# Nanobody replacements at an interface with ubiquitin-related modifier 1

The starting design was a 119-residue nanobody that sat against the strands and neighbouring loops of its target, a eukaryotic ubiquitin-related modifier 1 homolog. Every structure and ranking here was computed, so each statement about binding is a prediction rather than a measurement.

Target sequence: MGSKETPDLKIILEFGAGAELLFGNIKKRQLSLNGAQKWTIAELLKWMHANILTERAELFIQGDTVRPGILVLINDTDWELLGELEYELQPNDNVLFISTLHGG

Starting nanobody: QVKLEESGGGLVQAGRSLRLSCAASEHLSSLFLMGWFRQAPGKERESVAVIRSKDGPTSYADSVKGRFTISRDNAKKTLYLQMNSLKPEDTAVYYCAAIEEGDDYTISWGQGTQVTVSS

This is the structural model for those sequences.
């Protein structure tokens, strides 16, 4: 009987400026991801596409990344400074998606 | 809602420089994030440069790194984009945007200023 625990990787997803419409109008949710694997933003996007993106995927995902009008901030820092798709998620990371496609 | 007004656009020869200004109706430190975006004919609006208002980390699109610099003057409530070594590919309407902190992350947009770079 093993006492070994692989704790889930807990992160916070936030959505702003209408991005939440693509995710059931939930502006903020905590995710518990399988802690036995490494999670990059690229892997998170695939998971979100498969598990919580409810409609109009083309307004959020383009290829293997976010659509160009989506800002991505990790702990209030633009993901461009942190490696974008290659950034490895850490416990309690806050990942914010802001859609600039609204009104444009 | 913060109001934003861009200025400084125009027609310029390739290799030259322009400086865009964006006057805000509120102190810049009260905003979560500000940035410059651009939209070329037939293309989607894209991020050009972003600055986080508190303590000012900046980021840039790959296509403008080393040529463009985002900056601000808090006393004048003004955001700037210094555009050096302009290329015809930089031709677009440039928009200032501000994101207010809050549950909704509301985005305010300026009306845009045209930049045309001739070869």
């Amino acid at each position: 009987m093993g006492s070994k625990e692989t704790p889930d990787l807990k992160i916070i997803l936030e959505f702003g400026a209408g991005a939440e419409l693509l995710f059931g109008n939930i502006k903020k949710r905590q995710l518990s991801l399988n802690g036995a694997q490494k999670w990059t933003i690229a892997e998170l996007l695939k998971w979100m596409h498969a598990n919580i993106l409810t409609e109009r995927a083309e307004l959020f995902i383009q290829g293997d990344t976010v659509r160009p009008g989506i800002l991505v901030l990790i702990n209030d820092t633009d993901w461009e400074l942190l490696g974008e798709l290659e950034y490895e998620l850490q416990p309690n990371d806050n990942v914010l998606f802001i859609s600039t496609l609204h009104g444009g | 809602q913060v109001k934003l007004e861009e200025s400084g656009g125009g027609l310029v020869q390739a290799g030259r420089s322009l400086r865009l200004s964006c006057a805000a109706s509120e102190h810049l430190s009260s905003l979560f994030l500000m940035g410059w975006f651009r939209q070329a004919p037939g293309k989607e609006r894209e991020s050009v440069a972003v600055i986080r208002s508190k303590d000012g980390p900046t980021s840039y699109a790959d296509s403008v790194k080393g040529r463009f610099t985002i900056s601000r003057d808090n006393a004048k409530k003004t955001l700037y984009l210094q555009m050096n070594s302009l290329k015809p590919e930089d031709t677009a309407v440039y928009y200032c945007a501000a994101i207010e902190e809050g549950d909704d992350y509301t985005i305010s947009w300026g009306q845009g200023t045209q930049v045309t770079v001739s070869s």

Numbering runs sequentially along each chain, not by an antibody scheme. The binder's Phe32, in CDR1, rested on the target's Leu73, Asp76 and Leu96. From CDR3, Ile99, Tyr105 and Ile107 gathered around the target's Ile98, while framework residues Phe37 and Trp109 met the target's Leu71 and Thr100, respectively.

The binder's Glu44, Lys65 and Asp104 formed salt bridges with the target's Arg67, Glu80 and Lys27, in that order. In CDR2, Arg52 and Ser59 supplied hydrogen bonds.

## Phenylalanine 32 to proline, arginine 52 to lysine

The first trial replaced both Phe32, with its ring against the two target leucines, and Arg52, which hydrogen-bonded to the backbone of the target's Asp76. The variant ranked far lower than the start and could not be placed reliably on the target. Losing the ring or constraining CDR1 may have hurt, but the two replacements were not separated.

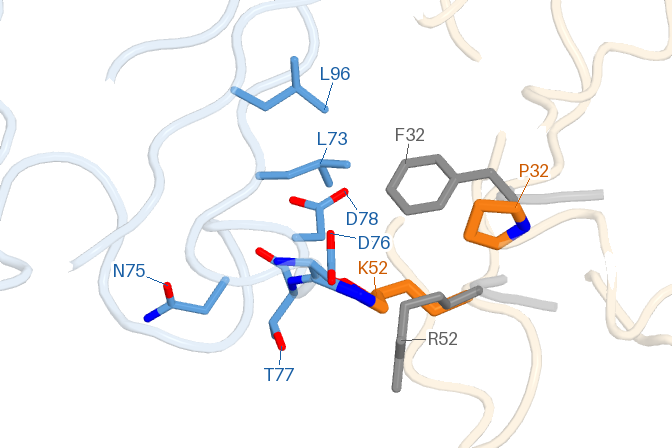
Phenylalanine 32 to proline and arginine 52 to lysine, with old side chains gray, new ones orange, and target residues including Leu73, Asp76 and Leu96 blue. Dashes in these pictures mark polar contacts in a single prediction; only those that persist from model to model count as bonds in the text.

## Leucine 28 to isoleucine, arginine 52 to glycine

The binder's Leu28, in CDR1, had no lasting contact with the target, whereas Arg52 lay against the target's Asp76. This pair ranked higher and became the incumbent, the design on which further replacements were made. Neither new residue engaged the target consistently, so the contacts did not explain the gain, though the arginine was evidently dispensable in this combination.

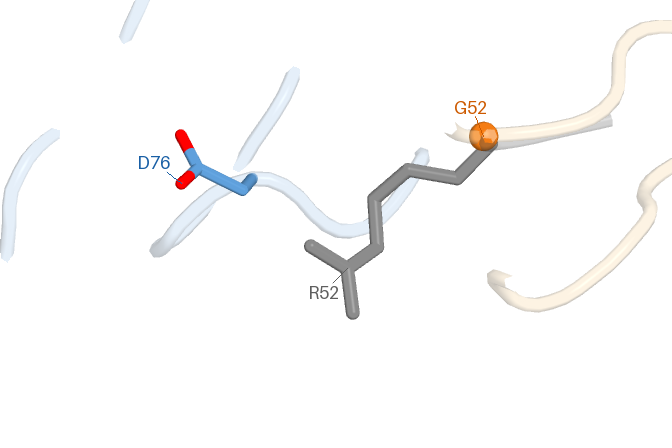
Arginine 52 to glycine beside the target's Asp76.

## Isoleucine 107 to threonine

In CDR3, Ile107 nestled against the target's Ala17, Ile98 and Thr100. With threonine, the design ranked far lower, and its binding position became uncertain. Threonine is also branched, but it is smaller and polar, probably a poor match for this largely nonpolar patch.

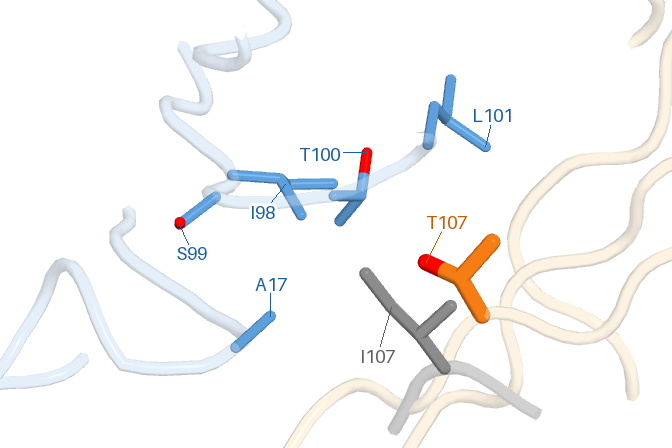
Isoleucine 107 to threonine near the target's Ala17, Ile98 and Thr100.

## Proline 57 to arginine

Pro57, in CDR2, touched Leu81 on a target helix. The arginine variant ranked about level with the incumbent, so proline stayed. Arginine touched the same leucine, suggesting that either side chain could supply this contact.

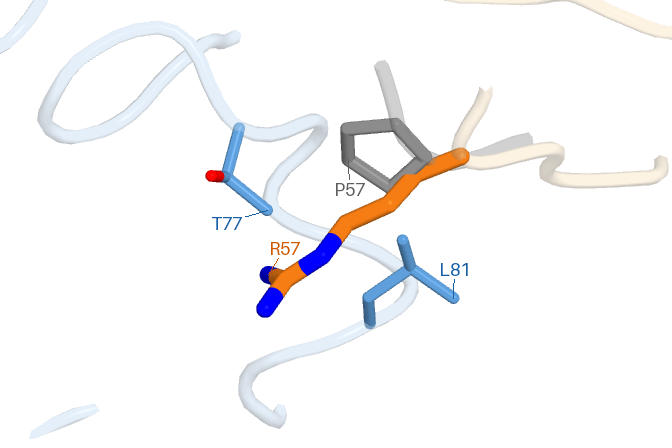
Proline 57 to arginine with the target's Thr77 and Leu81.

## Serine 59 to proline

The binder's Ser59 hydrogen-bonded to the target's Asp78 and lay against its Glu80 and Leu81. Proline ranked far lower, leaving no dependable model of the complex. It has neither a hydroxyl nor a backbone amide hydrogen, so it may have removed the bond while also straining the local backbone.

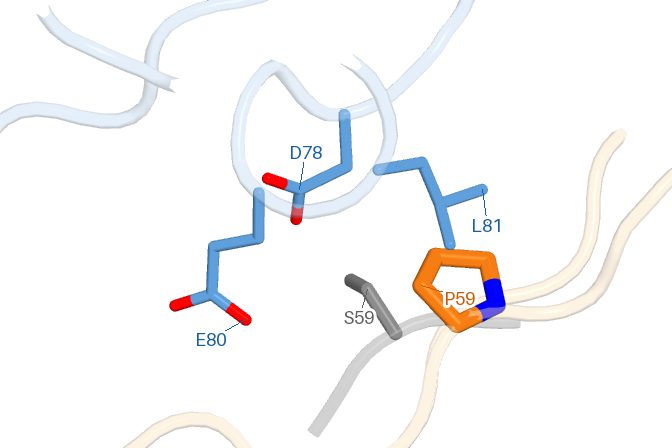
Serine 59 to proline beside the target's Asp78, Glu80 and Leu81.

## Tyrosine 105 to glutamine

Tyr105 of CDR3 spread across the target's strand residues Glu14, Gly16, Leu96 and Ile98, hydrogen-bonding to the glutamate. The replacement ranked far lower, with no clear docking arrangement. Glutamine can form hydrogen bonds, but it probably could not cover the strands as a broad, flat ring did.

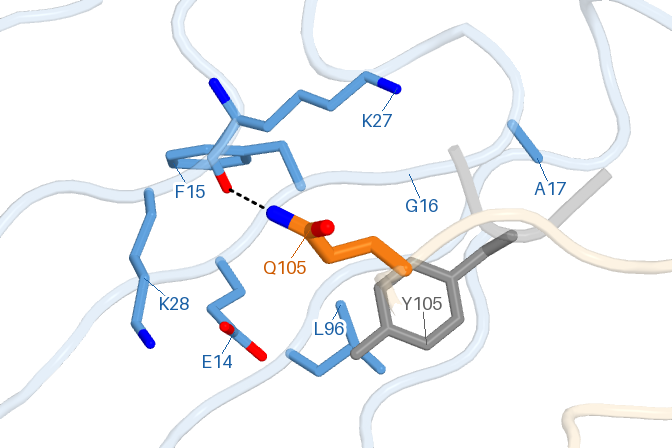
Tyrosine 105 to glutamine with target residues including Glu14, Gly16 and Leu96.

## Isoleucine 107 to glycine

This trial removed the binder side chain that met the target's Ala17, Ile98 and Thr100. The result ranked far lower than the incumbent, and its interface could not be modelled with confidence. As with threonine, lost nonpolar bulk was a likely cause, perhaps compounded by a looser loop.

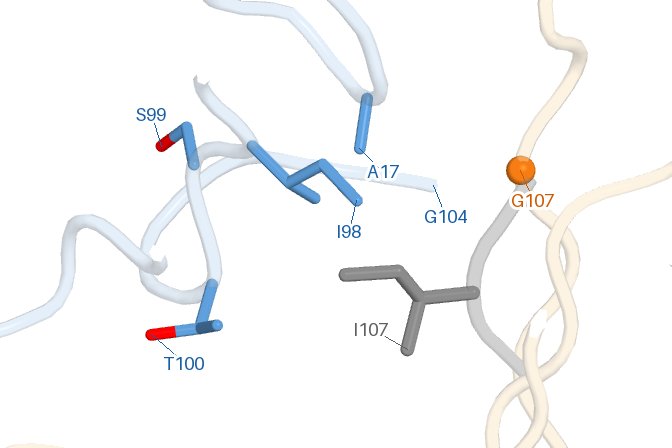
Isoleucine 107 to glycine facing the target's Ala17, Ile98 and Thr100.

## Aspartate 103 to glutamine, isoleucine 107 to tyrosine

The binder's Asp103 only grazed the target's Phe15 and Lys27, while Ile107 occupied the patch around the target's Ile98. Together the replacements ranked far lower and gave no trustworthy placement. Tyrosine may have been too bulky for a site suited to isoleucine, although the glutamine could also have contributed.

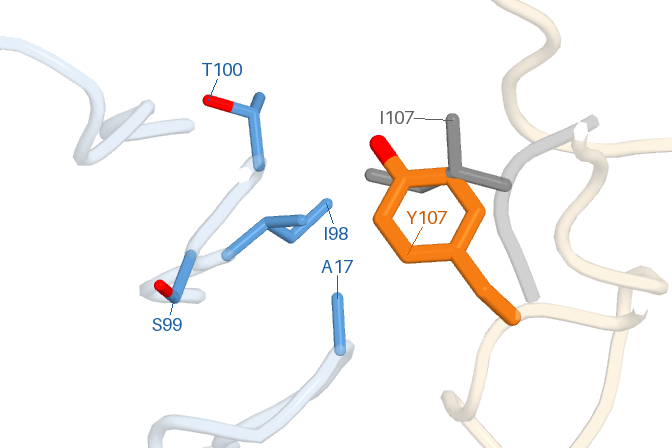
Isoleucine 107 to tyrosine among the target's Ala17, Ile98, Ser99 and Thr100.

## Aspartate 104 to tryptophan

Asp104, in CDR3, formed a salt bridge with the target's Lys27 and a backbone-to-backbone hydrogen bond with its Ala17. Tryptophan ranked far lower, and the variant's position on the target was unresolved. A large neutral ring cannot preserve the charge pair, and it may also have disturbed the loop.

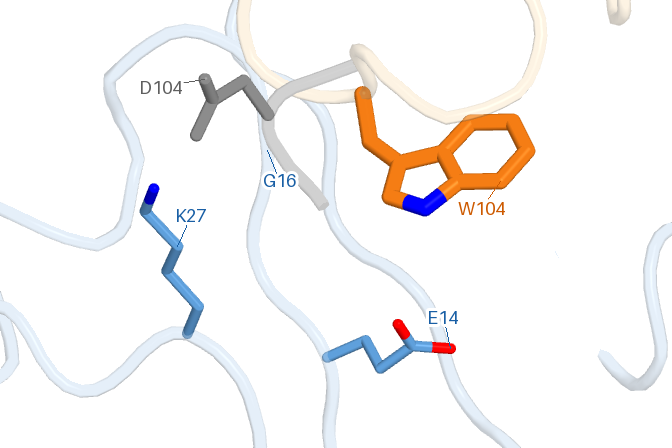
Aspartate 104 to tryptophan, laid onto the earlier design's pose, near the target's Glu14, Gly16 and Lys27.

## Valine 50 to leucine

Val50, in CDR2, made only glancing contact with the target's Asp78. Leucine ranked higher and joined Ile28 and Gly52 in the incumbent. It brushed the target's Leu71 as well as Asp78, so its extra reach may have filled a little space, though such light contacts were thin evidence.

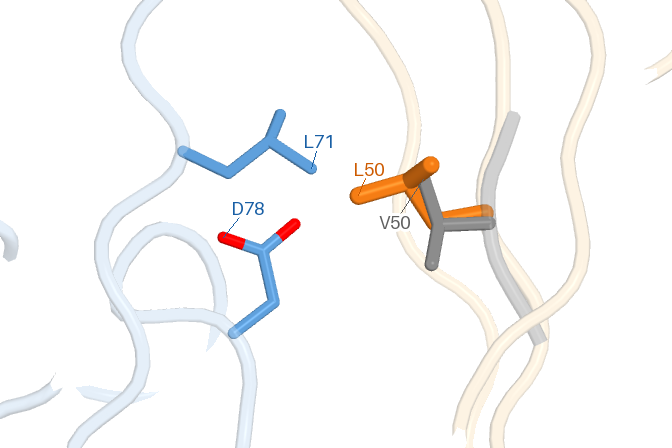
Valine 50 to leucine with the target's Leu71 and Asp78.

## Tyrosine 105 to aspartate

In the updated incumbent, Tyr105 covered the target's Gly16, Leu96 and Ile98. Aspartate sent the design far lower in the ranking, without a convincing bound arrangement. Losing the ring again seemed the likely problem, and a negative charge near the target's Glu14 may have added to it.

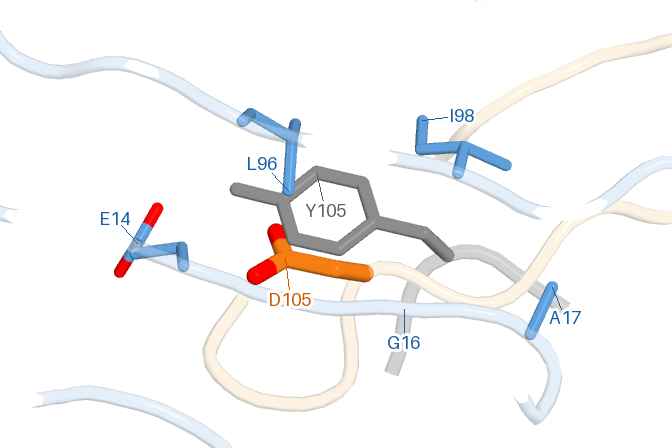
Tyrosine 105 to aspartate near the target's Glu14, Gly16, Leu96 and Ile98.

## Aspartate 104 to tryptophan, tyrosine 105 to glutamine

These CDR3 neighbours respectively paired with the target's Lys27 and covered its strands. The double replacement ranked far lower, and no reliable complex emerged. Each had fared poorly alone, and combining them on a design carrying Leu50 brought no rescue.

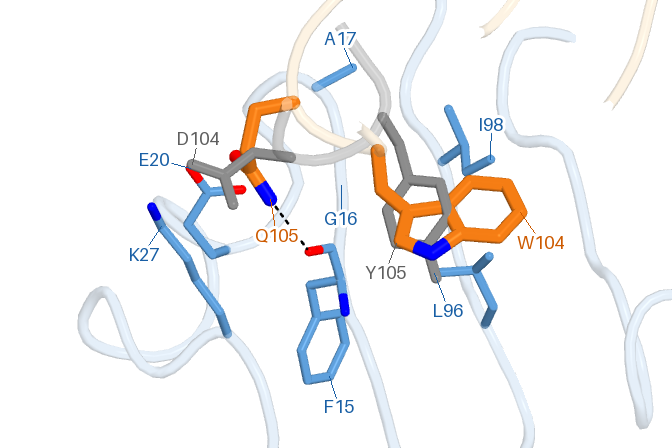
Aspartate 104 to tryptophan and tyrosine 105 to glutamine, with target residues including Gly16, Lys27, Leu96 and Ile98.

## Glutamate 101 to arginine

Glu101, in CDR3, had no regular partner on the target. The arginine variant ranked higher and became the incumbent. Arg101 formed a salt bridge with the target's Asp76, so reversing the charge near this acidic residue plausibly explained the gain.

Other contacts shifted too. The binder's Tyr105 gained contact with the target's Glu14, while its Asp104 lost the backbone bond to the target's Ala17 and its Trp109 lost contact with the target's Gly103 and Gly104.

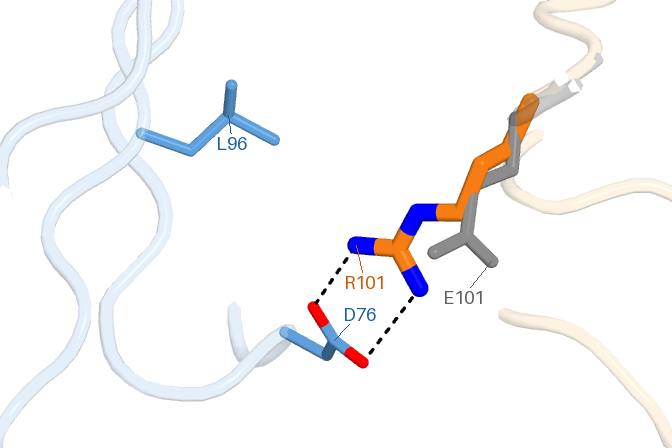
Glutamate 101 to arginine beside the target's Asp76 and Leu96.

## Isoleucine 99 to lysine

The binder's Ile99 pressed against the target's Ile98. With lysine there, the design ranked far lower and had no well-defined seat on the target. Placing a charge against a nonpolar surface probably carried a cost, since charged groups prefer water or a polar partner.

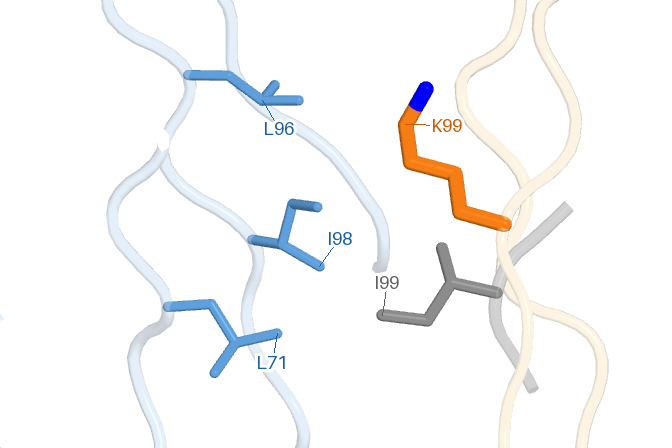
Isoleucine 99 to lysine near the target's Leu71, Leu96 and Ile98.

## Phenylalanine 32 to isoleucine

Phe32 of the binder still rested on the target's Leu73, Asp76 and Leu96. Isoleucine ranked far lower and only skimmed those residues. The binder's Tyr105 also lost contact with the target's Gly16 and Ile98, gaining a backbone bond to the target's Ala17, while the binder's Ile107 picked up contact with that same Ile98. Hydrophobicity alone appeared insufficient: the ring's size and shape may have helped position CDR3 too.

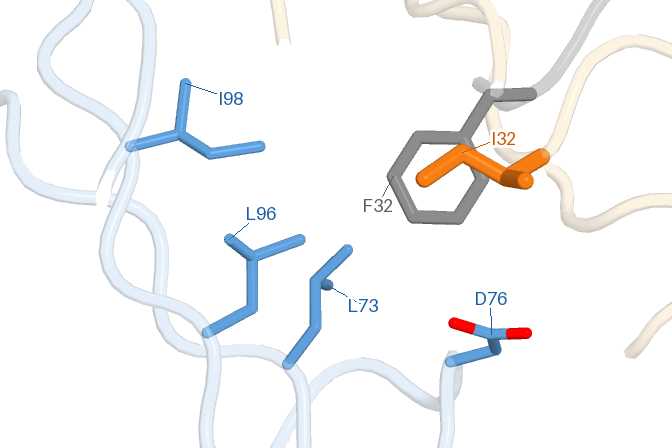
Phenylalanine 32 to isoleucine with the target's Leu73, Asp76, Leu96 and Ile98.

## Leucine 33 to aspartate, tyrosine 105 to aspartate

Leu33, in CDR1, lightly touched the target's Leu71 and Leu73, while the binder's Tyr105 covered the strands and hydrogen-bonded to the target's Glu14. This variant ranked far lower, with its placement left in doubt. Both replacements put charge near nonpolar surface, but aspartate at 105 had already done badly alone, so the effect at 33 remained unknown.

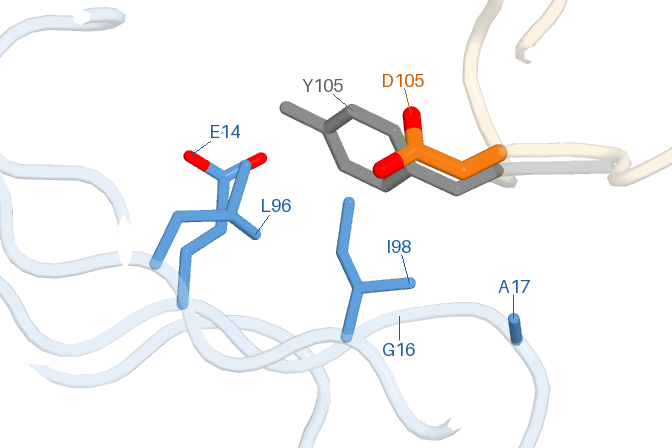
Tyrosine 105 to aspartate, laid onto the earlier design's pose, near the target's Glu14, Gly16, Leu96 and Ile98.

## The resulting design and what the predictions favor

The best design carried leucine 28 to isoleucine, valine 50 to leucine, arginine 52 to glycine and glutamate 101 to arginine. It ranked far higher than the start, and its interface was predicted with confidence.

Final nanobody: QVKLEESGGGLVQAGRSLRLSCAASEHISSLFLMGWFRQAPGKERESVALIGSKDGPTSYADSVKGRFTISRDNAKKTLYLQMNSLKPEDTAVYYCAAIERGDDYTISWGQGTQVTVSS

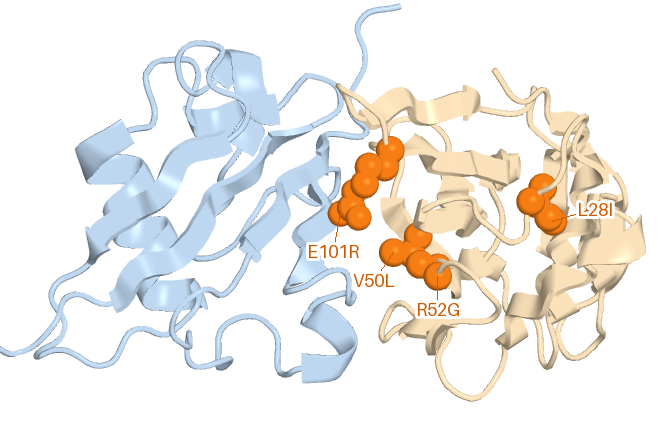
The whole final complex, with the target pale blue, the binder pale orange, and side chains that differ from the start as orange spheres.

The predictions favor a binder that covers the target's nonpolar strands with well-fitted side chains: aromatic rings at 32 and 105, and isoleucines at 99 and 107. The binder's Phe37 and Trp109 extended this surface, though neither was varied.

Around that core, they favor complementary polar groups, with binder Arg101 meeting target Asp76, binder Asp104 meeting target Lys27, and binder Ser59 hydrogen-bonding to target Asp78. The salt bridges from the binder's Glu44 and Lys65 persisted but were not tested.

The changes to avoid are shrinking the core side chains, making them polar or charged, and putting proline at 59 or tryptophan at 104. Predicted gains came from outside the core, mostly at positions that had touched the target little or not at all.